Designing a minibinder against human C2orf76

An asparagine in a loop of human UPF0538 protein C2orf76 offers a binder both its side chain and its backbone as hydrogen-bonding partners. Basic residues lie nearby, along with a run of three prolines. The structures and outcomes described here were all predicted by computer, and none was measured.

Target sequence: MAPGEVTITVRLIRSFEHRNFKPVVYHGVNLDQTVKEFIVFLKQDIPLRTNLPPPFRNYKYDALKIIHQAHKSKTNELVLSLEDDERLLLKEDSTLKAAGIASETEIAFFCEEDYKNYKANPISSW

Starting minibinder, 76 residues: GRLTPAEMDELMVLMDAALQNPEIASLREMRRVFRIVDARRRQMYDYYASKDPGGGRMFERYFRRFRRLIRRKERQ

Predicted complex (target, then binder):
């Protein structure tokens, strides 16, 4: 196994207000790549995944945020914490390693515009 | 009326959301979505089939599961 390669889960968030998402597992992720390079890879790979419904494959995902483990223990909570953006939103010029990504990390991949809109009015409309 | 691609994708997202989070999906809204999708079932099938092999079958599986969920909630 190459050093610095890990397995991570990417949570594709199609809709914050409807709380639907699809997890995608990536093996052999090189932590020395930049966040920008990883986003490019995800945008190229996700449309090829035929086990995802088409609305999840062809959406305008453009931002990554670390999913804090404490948040995972709650049922019927938000699909992504709305707090700690300064720390947990990944900066494109950072490496994945410098951004705090390690094995067992779960990362949300979403449309930043949708996230901002939801933060301004966080009401589930289902 | 015909559905746009954006409308069809949104209806698919709503059906998926209800299946993933049945406890927060309202029966009233699920019935509304059902009526729209059912009326345009062929159009939606053809649209998703055009995107990849098996896309139409994936749509049908979602629709049938969604319909079963509605019936289950009506019986509770």
């Amino acid at each position: 196994m190459a050093p610095g390669e890990v397995t991570i889960t990417v949570r594709l968030i199609r809709s914050f207000e409807h709380r639907n998402f699809k997890p995608v597992v990536y093996h052999g992720v090189n932590l020395d790549q930049t966040v920008k390079e990883f986003i490019v890879f995800l945008k190229q790979d996700i449309p090829l995944r035929t086990n995802l419904p088409p609305p999840f494959r062809n959406y305008k995902y453009d931002a990554l945020k670390i999913i804090h483990q404490a948040h995972k223990s709650k049922t019927n909570e938000l699909v992504l914490s709305l707090e700690d953006d300064e720390r947990l939103l990944l900066k494109e010029d950072s490496t994945l390693k410098a951004a705090g990504i390690a094995s067992e990390t779960e990362i949300a991949f979403f449309c930043e515009e949708d996230y901002k809109n939801y933060k301004a009015n966080p009401i589930s409309s289902w | 009326g015909r559905l746009t691609p954006a409308e069809m994708d949104e209806l698919m997202v709503l059906m998926d959301a209800a299946l993933q989070n049945p406890e927060i999906a309202s029966l009233r809204e699920m019935r509304r979505v059902f009526r729209i999708v059912d009326a345009r079932r062929r159009q939606m099938y053809d649209y998703y089939a055009s995107k990849d092999p098996g896309g139409g079958r994936m749509f049908e599986r979602y629709f049938r599961r969604f319909r079963r969920l509605i019936r289950r909630k009506e019986r509770q």

The binder's first helix lay along the loop carrying that asparagine, target N20, while its second and third helices approached target prolines P53 and P54. Each candidate was made from the best design so far, and mutations were carried forward only where stated.

1. The Q20→L mutation was predicted to be neutral for affinity. Binder Q20, in the first helix, had rested against target N20 and F21 and hydrogen-bonded to the F21 backbone. Leucine kept the packing without the bond, suggesting that this bond was dispensable.

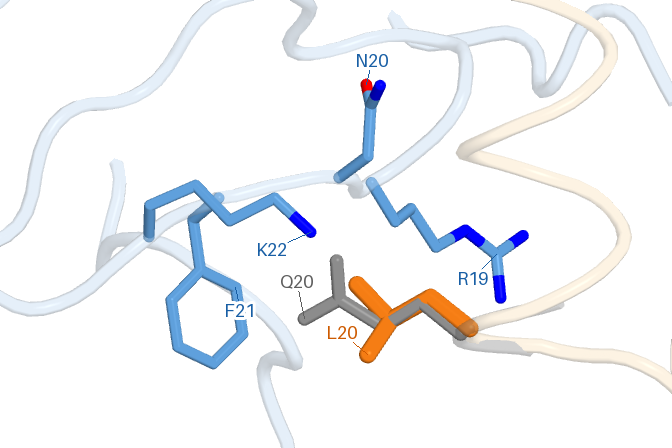
Q20→L beside target R19, N20, F21 and K22, with the old side chain gray, the new one orange and target residues blue. These views use one predicted model apiece and draw its polar contacts as dashes; the discussion ignores those that don't recur across predictions.

2. Next to the best design so far, the D16→E candidate was predicted to bind worse. In the first helix, aspartate had hydrogen-bonded to target N20, formed a salt bridge with K22 and touched F56. Glutamate retained only the salt bridge, so its extra methylene probably spoiled the fit despite preserving the charge.

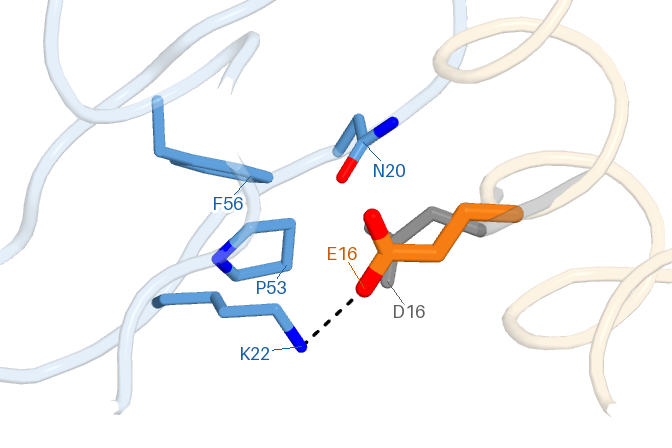
D16→E with target N20, K22, P53 and F56.

3. Incorporating D16→S reduced the computed affinity. Serine kept the hydrogen bond to target N20 but lost K22 and F56. Together with the glutamate result, this suggested that the position needed both aspartate's charge and its particular reach.

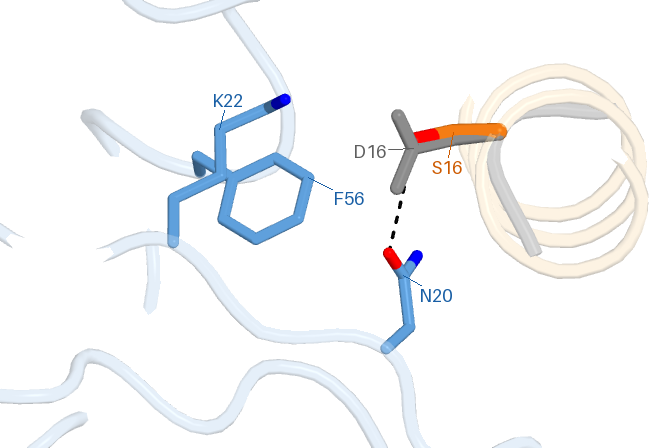
D16→S with target N20, K22 and F56.

4. With A17→H, the modelled association deteriorated sharply. This first-helix alanine had nestled among target H18, N20 and W126. Histidine touched W126 and bonded to the H18 backbone, but binder Q20 lost its packing against target N20 and F21. The ring may have been too bulky to let the helix sit close.

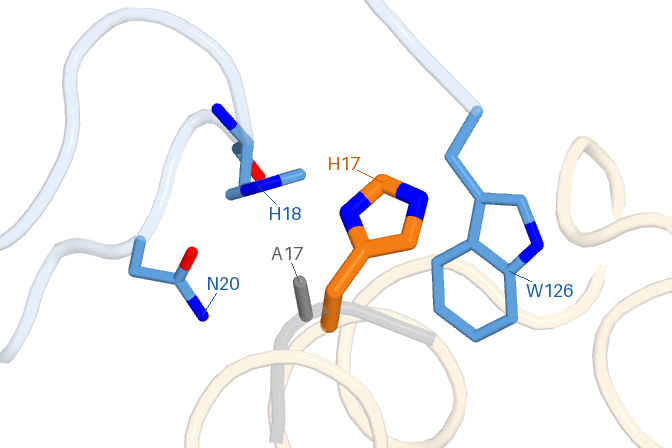
A17→H among target H18, N20 and W126.

5. The N21→Q mutation had little effect on predicted affinity. In the loop after the first helix, binder N21 had hydrogen-bonded to the backbone of target H18 and R19. The longer glutamine held only R19, so the bond to H18 appeared to matter little.

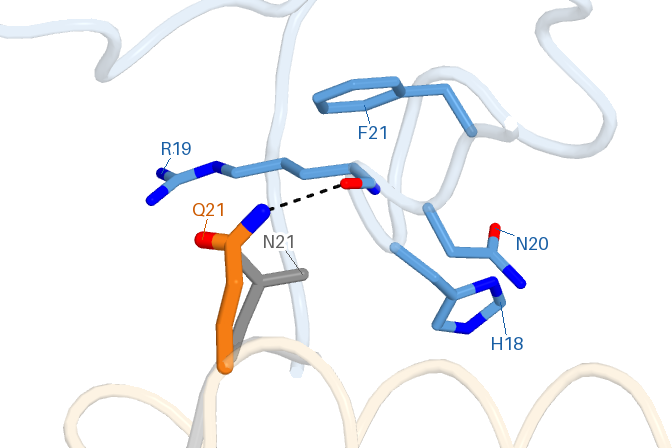
N21→Q beside the target loop from H18 to F21.

6. Compared with the best design so far, the candidate carrying L14→T, A25→I and M58→Q was predicted to bind about equally well. In the first helix, threonine lost leucine's contact with target W126 and only grazed H18. In the following loop, isoleucine touched target W126 as alanine had. In the third helix, glutamine exchanged methionine's packing on target L52 and P53 for hydrogen bonds to R57 and the backbone of T50 and L52. Gains and losses could have cancelled.

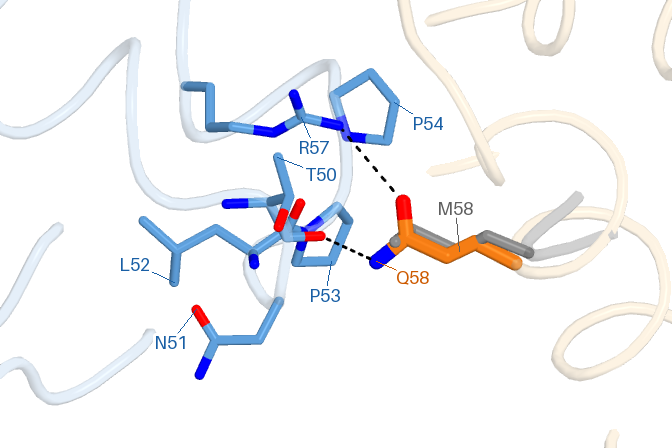
M58→Q with target T50 through P54 and R57.

7. Incorporating A18→I left the expected affinity about the same. Both side chains met target W126 from the first helix, and the larger hydrophobic surface brought no evident benefit against the tryptophan.

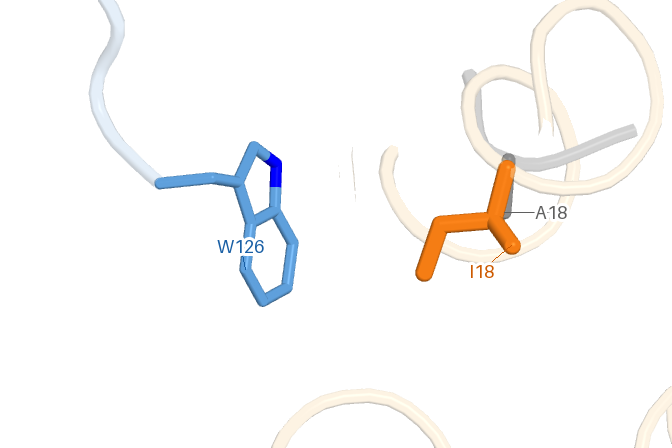
A18→I beside target W126.

8. With I24→L, the modelled association seemed to hold. This binder loop residue leaned on target R19 before and after, suggesting that the contact was insensitive to where the side chain branched.

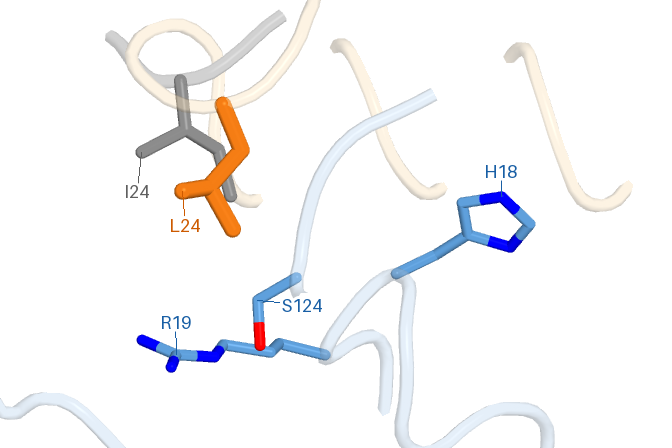
I24→L with target H18, R19 and S124.

9. The A17→L mutation greatly reduced predicted affinity. Alanine had fitted against target H18, N20 and W126, whereas the leucine candidate could not be placed reliably, leaving no contacts to interpret. As with histidine, crowding was a plausible cause.

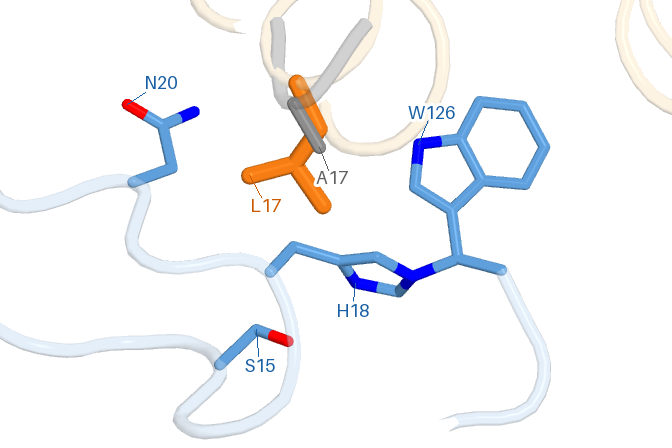
A17→L with target S15, H18, N20 and W126.

10. The I24→E candidate was predicted to bind about as well as the best design so far. Glutamate turned the packing against target R19 into a salt bridge. Burying charges costs favorable interactions with water, which may have offset the attraction.

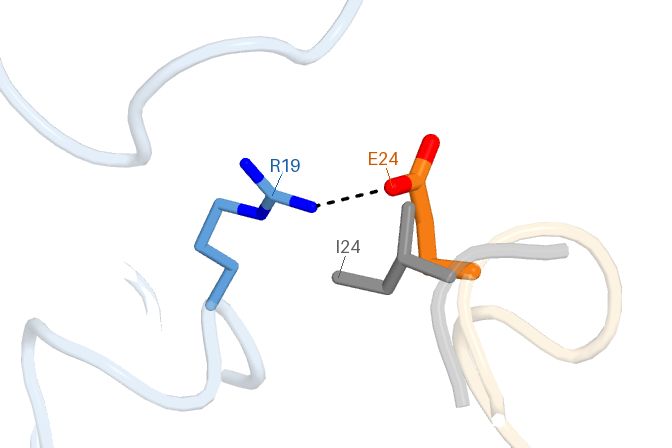
I24→E beside target R19.

11. Incorporating A17→D boosted the computed affinity, and this candidate became the best design so far. Aspartate gave up alanine's contacts with target H18 and W126, stayed against N20 and added a hydrogen bond to its backbone. A short side chain able to accept a bond from a backbone amide apparently suited a space that had not accommodated histidine or leucine. Binder E10 also gained a hydrogen bond to target H18.

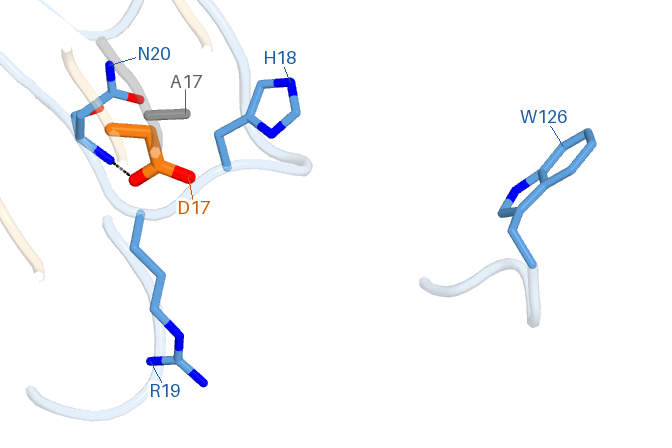
A17→D among target H18, R19, N20 and W126.

12. With Y62→M, the predicted association held steady. Methionine replaced tyrosine against target P53, so this third-helix contact seemed not to require an aromatic ring.

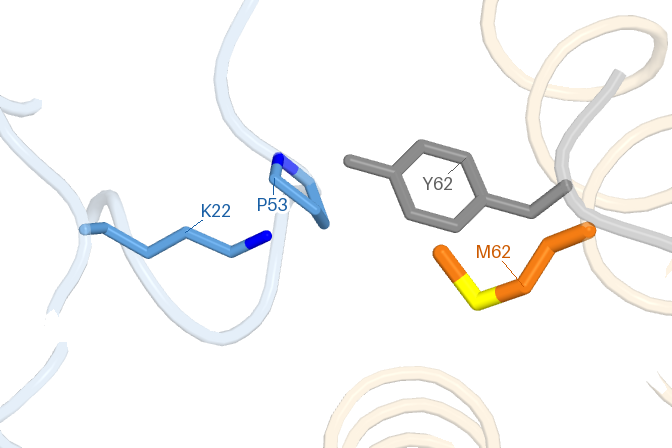
Y62→M with target K22 and P53.

13. The E10→Y mutation lowered predicted affinity. In the first helix, glutamate's hydrogen bond to target H18 gave way to packing by tyrosine, while binder M58 lost touch with target N51 and L52. Removing an acid near target R14 and H18 may have hurt, as may the shift elsewhere.

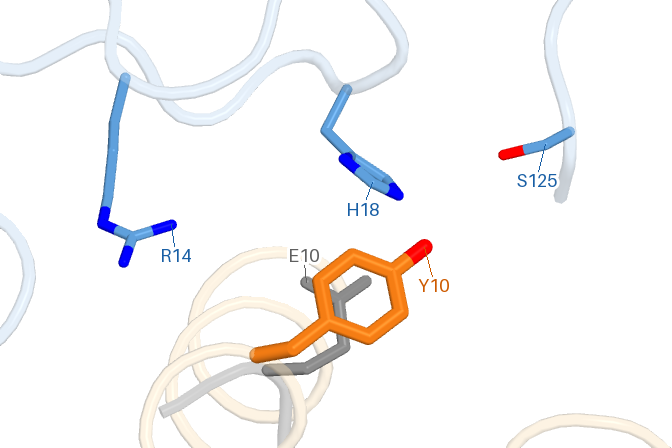
E10→Y with target R14, H18 and S125.

14. Next to the best design so far, the D52→R candidate was predicted to bind far worse. Binder D52, in the loop before the third helix, had formed a salt bridge with target R57. No trustworthy binding arrangement emerged with arginine, plausibly because the mutation set two positive charges against each other.

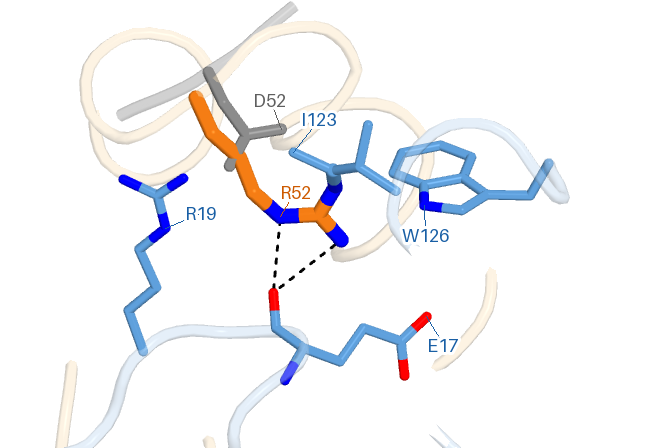
D52→R, with the old binder laid onto the new pose, beside target E17, R19, I123 and W126.

15. Incorporating M58→H cut the expected affinity severely. Methionine had lain along target N51, L52 and P53, and with histidine the binder's placement became uncertain. Since glutamine had been tolerated here, albeit alongside other mutations, the rigid ring was a likelier problem than polarity alone.

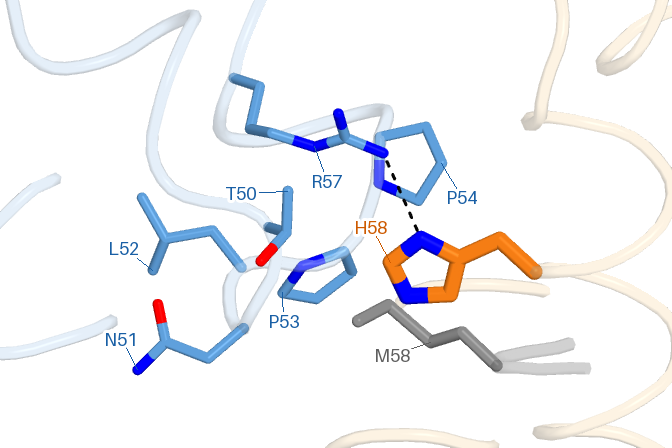
M58→H with target T50 through P54 and R57.

16. With G55→D, the modelled association improved, and the mutation was kept. This third-helix glycine had made no lasting contact with the target. Aspartate packed against target P54 and formed a salt bridge with R57, which binder D52 relinquished. Combining packing and charge pairing in one residue may have helped, as may a new salt bridge between binder E10 and target R14.

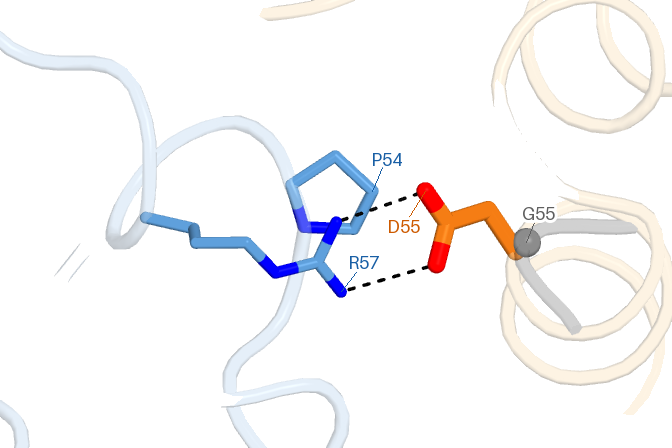
G55→D beside target P54 and R57.

17. The D17→A reversion was roughly neutral for predicted affinity, so D17 stayed. Alanine lost the hydrogen bonds to the backbone of target R19 and N20 but packed against H18 and N20, while binder L14 and A18 picked up target W126. Aspartate's earlier advantage thus seemed to depend on the rest of the design, which now included D55. The contacts did not clearly explain why.

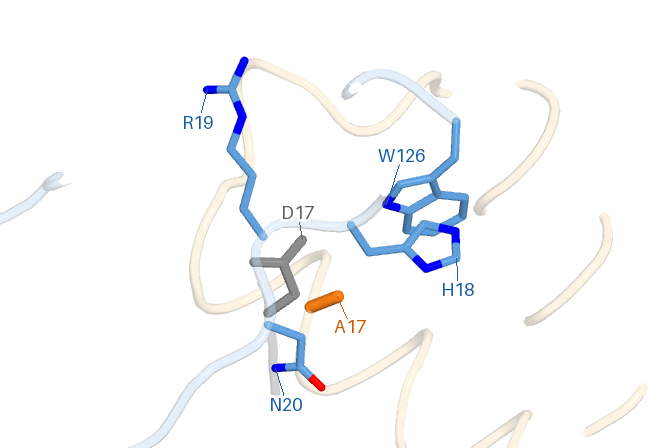
D17→A among target H18, R19, N20 and W126.

18. Against the best design so far, the candidate combining A6→K, M12→W and I24→S was predicted to bind slightly better, and all three mutations were kept. In the first helix, tryptophan extended methionine's coverage of target P54 and P55 to include P53. Binder position 6 had no persistent contact before or after, and serine only brushed target R19, where isoleucine had packed. Aromatic faces often pair well with proline rings, but the small gain could not be assigned to any one mutation.

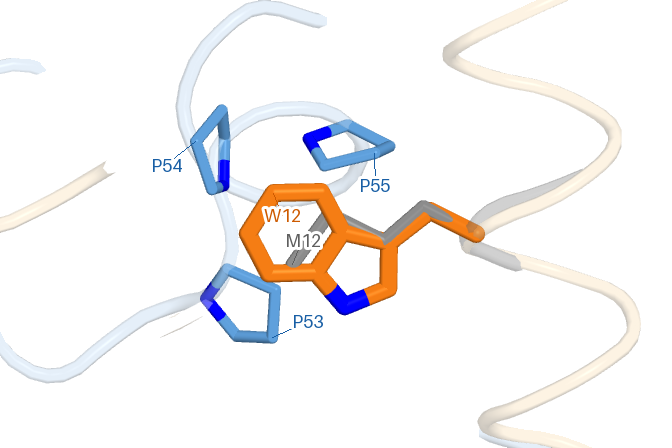
M12→W beside target P53, P54 and P55.

The best design overall carried A6→K, M12→W, A17→D, I24→S and G55→D. It was predicted to bind far better than the starting design, with a confidently modelled interface.

Final sequence: GRLTPKEMDELWVLMDDALQNPESASLREMRRVFRIVDARRRQMYDYYASKDPGDGRMFERYFRRFRRLIRRKERQ

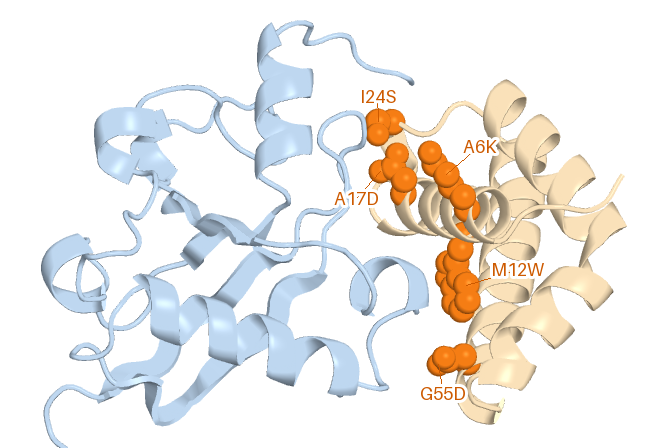
The whole final complex, with the target pale blue, the binder pale orange and the side chains that differ from the start as orange spheres.

For this target, the predictions favored well-placed acidic side chains. Binder position 16 did best as aspartate, reaching target N20, K22 and F56 together. Binder D55 paired with target R57, and binder E10 with target R14. Binder position 17 called for something compact beside target N20: aspartate or, once D55 was present, alanine about equally.

The predictions also favored a design that covered the target's prolines, through binder D9, W12, V13, Y48, D55, M58 and Y62. Binder position 58 seemed to need a flexible side chain, while position 62 accepted tyrosine or methionine. Binder positions 18, 20, 21 and 24 tolerated the mutations tried. The changes to avoid in the binder were histidine or leucine at 17, a longer or uncharged residue at 16, tyrosine at 10, histidine at 58, and a positive charge at 52, facing target R57.